The target is an acyl-CoA thioesterase from Salinibacterium.

Target sequence: MREAKVAIRWGDMDSYGHVNNVFFVRYLEDTRFALFTPPLGEFAAPGVDPSLGVFDLFPSGSNGLVAGHRIEYRAPLNYRAEPLIVRLWVTRVGGSSVDLAYELGELDRSTIYAVASTTLVVVDTESGRPRELPDALRATFAQWSGDPVPFRQ

Starting minibinder, 84 residues: SILADLKELVKEMFDEVLEGNEKLKEEYIKKVENAKSIEELEKVLDEVVEYLKNSSDRRDRNLAPVIKESYESLVKYLKKLAAQ

Backbone model:
Amino acid sequence: MREAKVAIRWGDMDSYGHVNNVFFVRYLEDTRFALFTPPLGEFAAPGVDPSLGVFDLFPSGSNGLVAGHRIEYRAPLNYRAEPLIVRLWVTRVGGSSVDLAYELGELDRSTIYAVASTTLVVVDTESGRPRELPDALRATFAQWSGDPVPFRQ
Amino acid sequence: SILADLKELVKEMFDEVLEGNEKLKEEYIKKVENAKSIEELEKVLDEVVEYLKNSSDRRDRNLAPVIKESYESLVKYLKKLAAQ
């Protein structure tokens, strides 16, 4: 399981002080960039260069395409200056895809504002067709495996 | 700095809540930029809060407590960080 601090922007709120639901998608994206851009360090799988980040493990000439999200809102989120704590894990590793899971809440988990999932597909940038996950990327995601998101439906 | 961080939040709030009154917005953004202390900045914030509280527009009256509470949240957070 990985953990990111995600800033809430004041402009994300409606006139009642609640974060507009659409901005939760941006918090998921912010989480991915916060965790996938920097060097893996201690989170690198055996045999993977710890100076590389997750995005560095993508095949040459490929990128990640979000195929879908699911978000379940659990509690109203208000603006606050303290970062939102987003926990990320992996629920499935496919041939060319990965299912990411998220818990958006407080550091002590006293409140969970949302749970979510993302299907991310590695695609060839020129053709748009799926590309097989390289072994290093597959091994990295496998280390972050966890239970399915506890969606109510 | 603490003052600089507070100014950035207050300018963001004023840009939105004073939209459509561009002369007043420019005046108050300049006051924020020129504030030399947290006390001066809070006086500027409170003037806009009072303006919003007395507005005939329900949206403005709803926003008055929101901007004050948002500001106070940042003050509390920055003081917590400074105490570490």

Nothing here was measured; every structure and every effect on binding is a computed prediction.

## Step 1: V17P/S70L

It would seem that V17P/S70L leaves predicted affinity for the target far lower. In the starting binder, Val17 on helix 1 grazes the target's Trp10, while Ser70 on helix 4 hydrogen-bonds to that tryptophan and rests against target Tyr79. The variant cannot be placed reliably on the target. Proline tends to break helices, and leucine has no hydroxyl to offer, so either swap could be responsible. The starting design remains the running best.

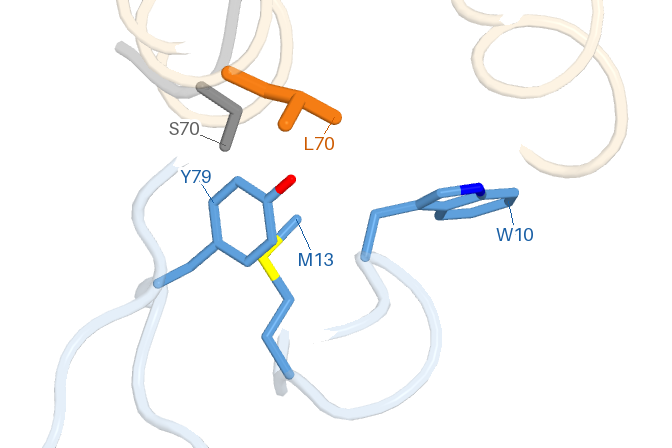
S70L, with the old side chain in gray, the new one in orange, and target Trp10, Met13 and Tyr79 in blue. The close-ups each come from a single predicted structure, whose polar contacts are dashed; some don't hold up in repeat predictions, and the text doesn't count them.

## Step 2: Y77K

According to the prediction, the Y77K variant binds the target far worse than the running best. Tyr77, on the binder's helix 4, lies against target Ala81, Glu82 and Pro83, and with lysine there, no dependable binding mode emerges. A positive charge near a glutamate looks attractive, but this loop probably needs the broad face of the ring. Tyrosine stays.

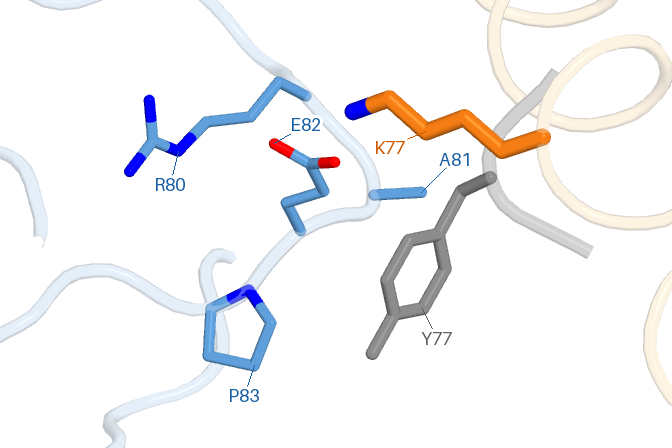
Y77K, overlaid on the earlier design's pose, beside target Arg80, Ala81, Glu82 and Pro83.

## Step 3: E12K/S70T

Bearing the E12K/S70T swaps, the binder is predicted to bind less strongly. Its Glu12, on helix 1, only brushes target Trp10 and Gly11, whereas Ser70 supplies the hydrogen bond to Trp10. Threonine keeps a hydroxyl, but its extra methyl group may crowd the site or suit the helix poorly. The charge reversal could also matter, and the variant's placement is too uncertain to tell. Neither swap is kept.

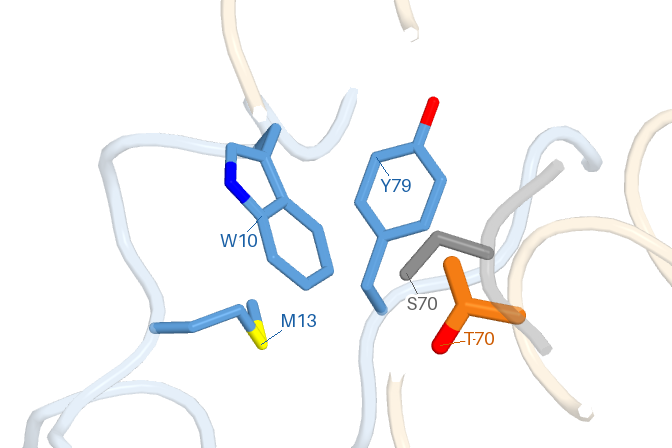
S70T beside target Trp10, Met13 and Tyr79.

## Step 4: E12M/S70F

E12M/S70F appears to leave computed affinity much lower. Methionine removes a charge at the binder's light contact with target Trp10 and Gly11, and phenylalanine puts a large ring where the small Ser70 meets target Trp10 and Tyr79. No convincing complex results. Crowding and a lost hydrogen bond are plausible causes, though this step cannot separate the swaps. Both are dropped.

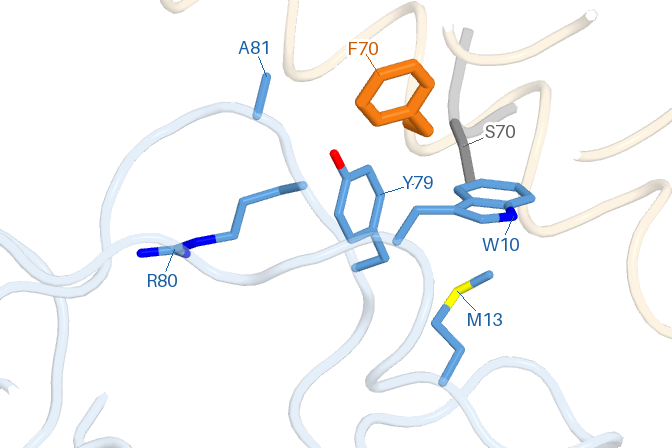
S70F among target Trp10, Met13, Tyr79, Arg80 and Ala81.

## Step 5: R58E/L74I

The prediction has the R58E/L74I variant binding worse than the running best. Both positions are on the binder's helix 4, where Arg58 makes no lasting contact and Leu74 sits against target Ala81. Isoleucine is the same size as leucine but branches closer to the backbone, which might spoil that fit. With the variant's position unresolved, that remains a guess, and the starting design stands.

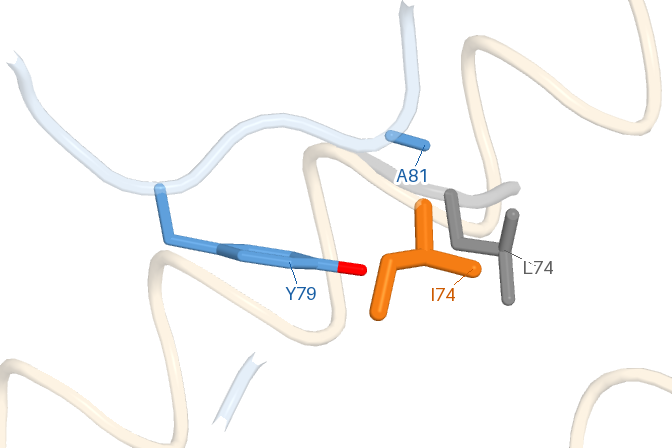
L74I next to target Tyr79 and Ala81.

## Step 6: N62H

With the N62H swap, the binder is expected to bind with about the same strength. Asn62 on helix 4 skims target Ser15 and Tyr16, while histidine leans on Tyr16 and hydrogen-bonds to its backbone. The extra contacts bring no clear gain, perhaps because polar groups must give up water to make them. Asparagine is retained.

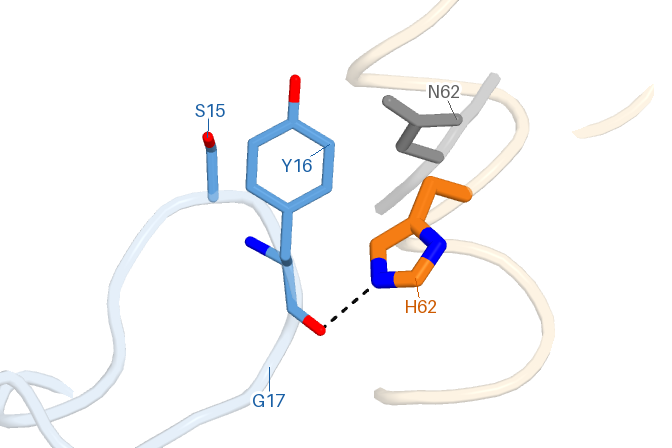
N62H beside target Ser15, Tyr16 and Gly17.

## Step 7: L9F

It would seem that L9F leaves predicted affinity higher. Leu9, on the binder's helix 1, touches target Trp10, and phenylalanine keeps that contact while also reaching target Tyr79. The larger, flat side chain probably fills space between the two aromatic residues and buries more nonpolar surface. Since it is the only change, L9F earns the credit, and this variant becomes the running best.

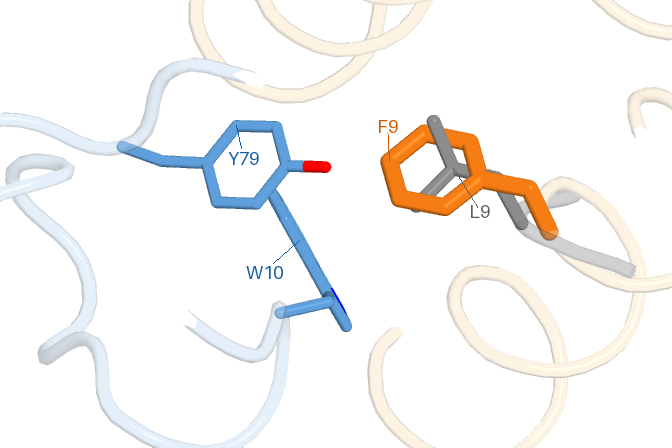
L9F with target Trp10 and Tyr79.

## Step 8: R58E/L74M

According to the prediction, the R58E/L74M variant binds better than the running best. Binder Glu58 now grazes target Tyr16, where arginine had no regular partner, and Met74 takes over leucine's contact with target Ala81. Elsewhere, binder Asn62 settles against target Ser15.

Step 5 also included R58E, so the contrast suggests that flexible methionine fits position 74 better than branched isoleucine. However, Phe9 has arrived in between, and neither swap is tested alone. Both are carried forward.

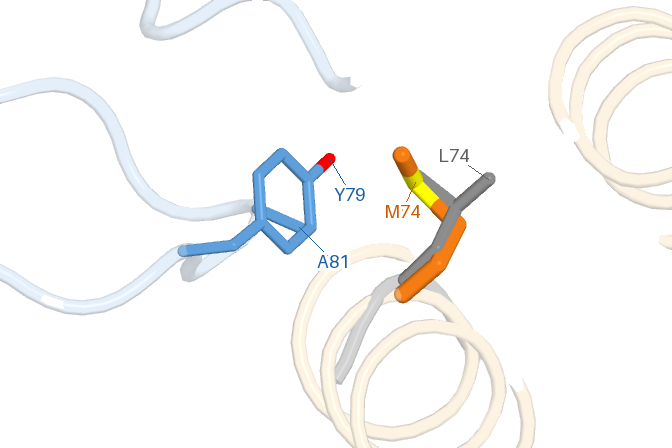
L74M next to target Tyr79 and Ala81.

## Step 9: F9Y/L63F

Carrying F9Y/L63F, the binder is predicted to bind far less strongly. Before the swaps, its Phe9 nestles against target Trp10 and Tyr79, and Leu63 on helix 4 meets target Ser15. Afterward, there is no trustworthy placement. Tyrosine may bury a hydroxyl with no partner, or phenylalanine may be too bulky at position 63. The running best is unchanged.

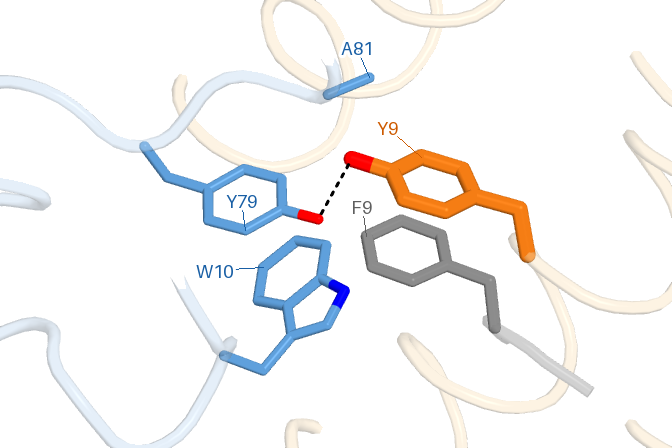
F9Y among target Trp10, Tyr79 and Ala81.

## Step 10: E12M

E12M seems to leave modelled affinity about where it was. The binder's Glu12 lightly touches target Trp10 and Gly11, and methionine makes fuller contact with Trp10 to no evident benefit, so it is not adopted. This tolerance points toward S70F as the main problem in step 4, although the surrounding design has since changed.

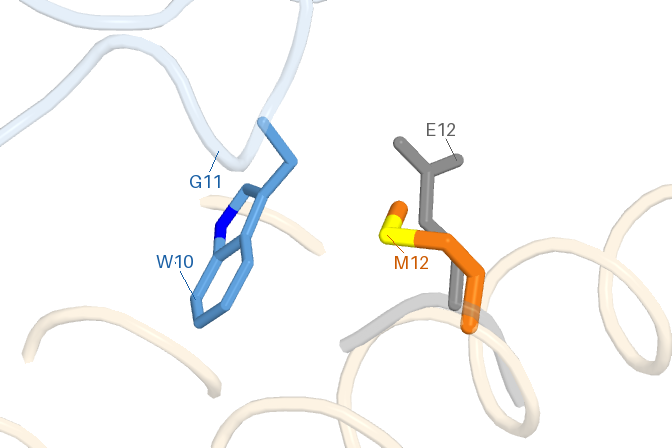
E12M beside target Trp10 and Gly11.

## Step 11: M13I/S70W

In the prediction, the M13I/S70W variant binds far worse than the running best. The binder's Met13, on helix 1, lies against target Trp10, and its Ser70 fits against target Trp10 and Tyr79 while hydrogen-bonding to the former. The variant finds no well-defined position. There is probably too little room for tryptophan, and isoleucine may also lack methionine's reach. Both swaps are discarded.

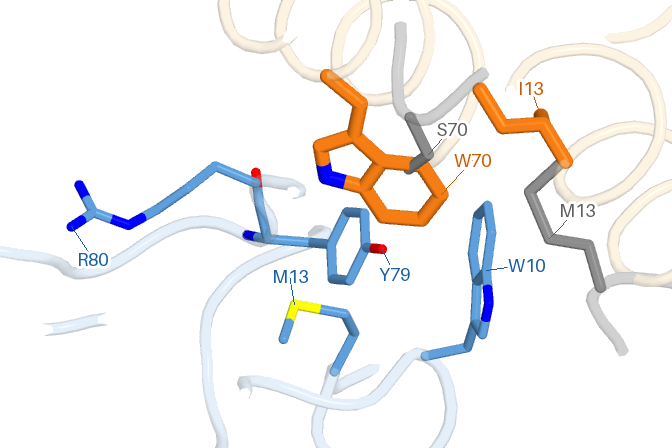
S70W and M13I with the target's Trp10, Met13, Tyr79 and Arg80.

## Step 12: E12K/L63Y

Bearing E12K/L63Y, the binder is expected to hold the target much less tightly. Its Lys12 loses glutamate's faint contacts with target Trp10 and Gly11, while Tyr63 keeps leucine's contact with target Ser15 and adds one with Trp10. These contacts alone do not explain so large a drop. Both E12K and a ring at position 63 have appeared in earlier losing pairs, so either could contribute. Neither is kept.

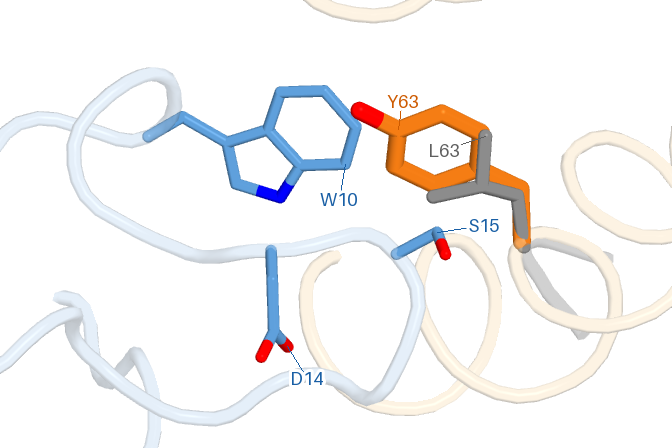
L63Y beside target Trp10, Asp14 and Ser15.

## Step 13: E16H/I67L

It would seem that E16H/I67L leaves computed affinity higher. On the binder's helix 1, Glu16 rests on target Trp10, and histidine extends that contact to target Gly11. On helix 4, Leu67 meets Trp10 just as isoleucine did. The histidine ring may lie well over the backbone that glycine leaves exposed, and leucine generally suits a helix better than isoleucine. The gain belongs to the pair, and both join the running best.

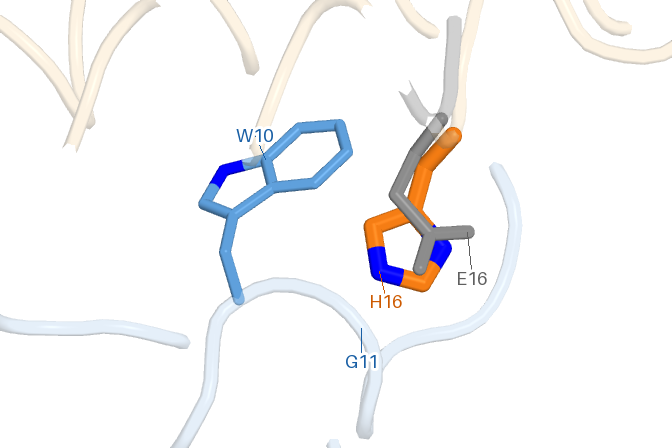
E16H with target Trp10 and Gly11.

## Step 14: S70F/S73L

According to the prediction, the S70F/S73L variant binds far worse than the running best. Two serines on the binder's helix 4 are replaced: Ser70, which hydrogen-bonds to target Trp10, and Ser73, which hydrogen-bonds to the backbone of target Ala81. The new side chains are larger and can make neither bond, which likely explains why no reliable complex forms. Both serines stay.

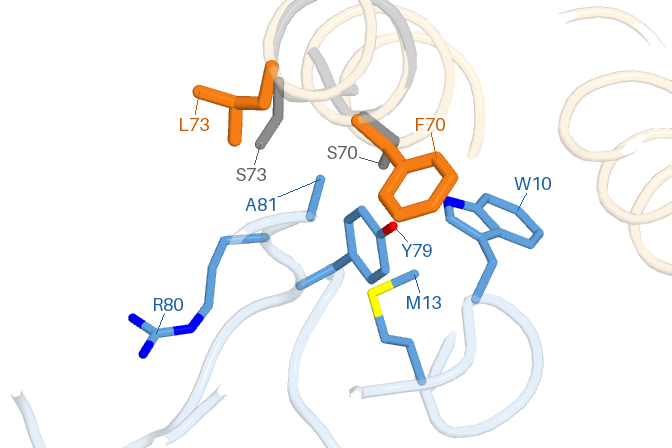
S70F/S73L, overlaid on the earlier design's pose, with target Trp10, Met13, Tyr79, Arg80 and Ala81.

## Step 15: F9K/M74R

With F9K/M74R, the binder is predicted to bind far more weakly. Its Phe9 and Met74 cover a largely nonpolar patch made of target Trp10, Tyr79 and Ala81, and without them its placement becomes uncertain. Lysine and arginine carry charges that are costly to pull out of water, so they are probably a poor match for this surface. The pair is rejected.

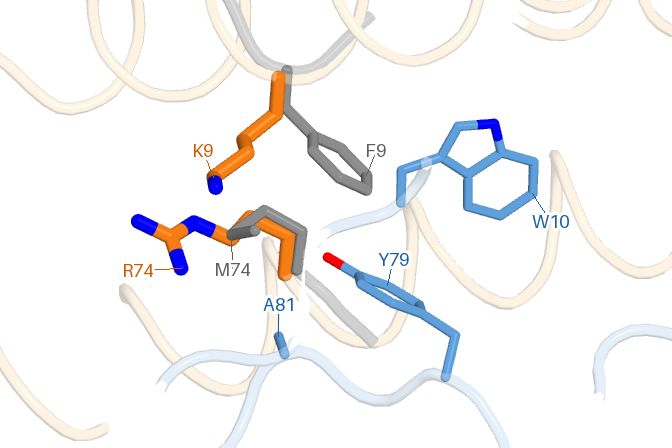
F9K/M74R beside target Trp10, Tyr79 and Ala81.

## Step 16: R59W

R59W appears to leave predicted affinity lower. Arg59, on the binder's helix 4, leans on target Ser15, while tryptophan touches both Ser15 and the neighboring Asp14. A large hydrophobic ring may suit this polar, acidic stretch less well than a flexible, positively charged side chain, even though it reaches more of the target. Arginine remains.

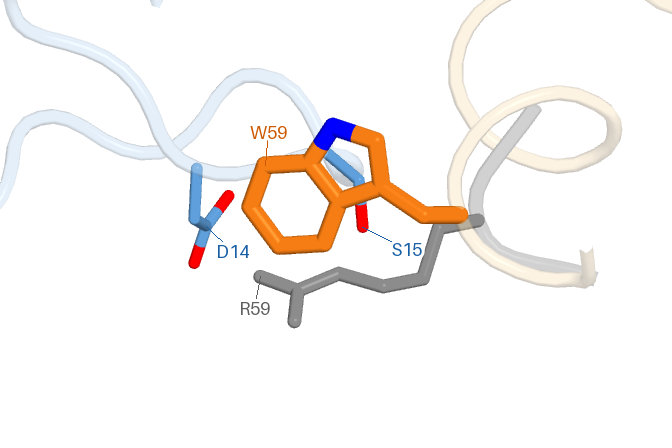
R59W next to target Asp14 and Ser15.

## Step 17: L63N

Bearing the L63N swap, the binder is expected to bind less strongly. Its Leu63 sits against target Ser15, whereas asparagine only skims Ser15 and Trp10. Binder Val66 gains a contact with target Trp10, but binder Asn62 loses the hydrogen bond it makes to target Tyr16 in the running best. Leucine's nonpolar bulk may help seat this part of the helix against the loop, and it stays.

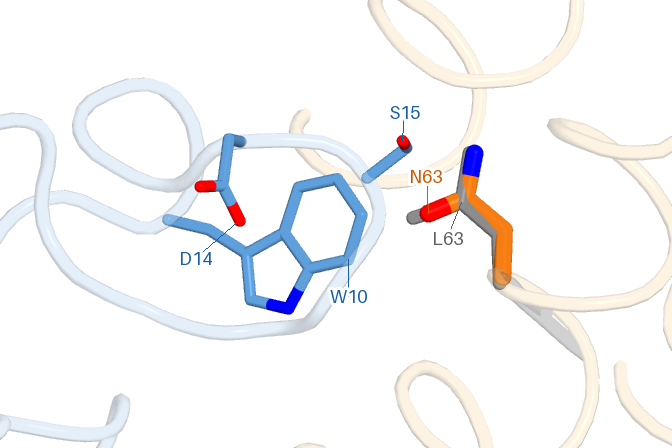
L63N beside target Trp10, Asp14 and Ser15.

## The overall best

The best design is the one from step 13, which carries L9F/E16H/R58E/I67L/L74M. It is predicted to bind far better than the starting design, and its interface is modelled with confidence.

Final sequence: SILADLKEFVKEMFDHVLEGNEKLKEEYIKKVENAKSIEELEKVLDEVVEYLKNSSDERDRNLAPVLKESYESMVKYLKKLAAQ

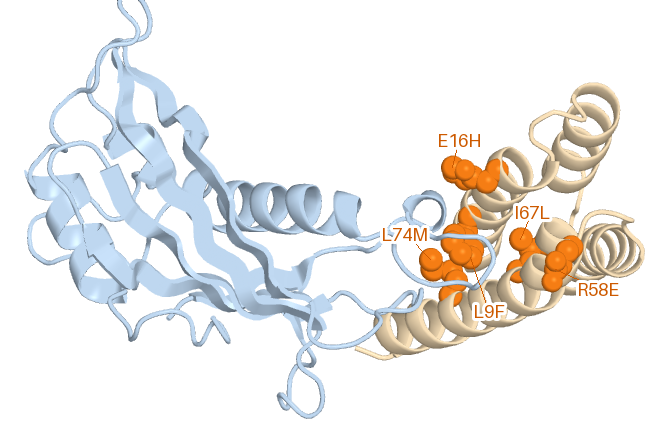
The whole final complex, with the target in pale blue, the binder in pale orange and the side chains that differ from the start as orange spheres.

## What this target wants

The predictions favor a binder that surrounds target Trp10 with two helices. Phe9, Met13, His16 and Val17 approach from helix 1, where Glu12 also hydrogen-bonds to the tryptophan's backbone, and Leu67 and Ser70 close in from helix 4. Phenylalanine at position 9, bridging target Trp10 and Tyr79, is the one gain traced to a single swap. Position 70 appears to need a small, hydrogen-bonding serine: every variant replacing it fares worse, though each also carries a second swap.

Along the target loop from Tyr79 to Pro83, the favored binder has a hydroxyl at Ser73 for the backbone of Ala81, a flexible nonpolar Met74, a ring at Tyr77, and Lys80 in a salt bridge with target Glu82. Near target Ser15 and Tyr16, it keeps a charged Arg59, a polar Asn62 and a medium-sized, nonpolar Leu63, with Val66 covering target Met13 and Gly17.

The predictions argue against lysine at binder position 77, tryptophan at 59 and asparagine at 63. Paired swaps also cast doubt on positive charges at 9, 12 and 74, rings at 63 and proline within helix 1. Extra contact alone, as with Met12 or His62, does not raise predicted affinity, so the choices to favor are side chains whose size and polarity match the patch they cover.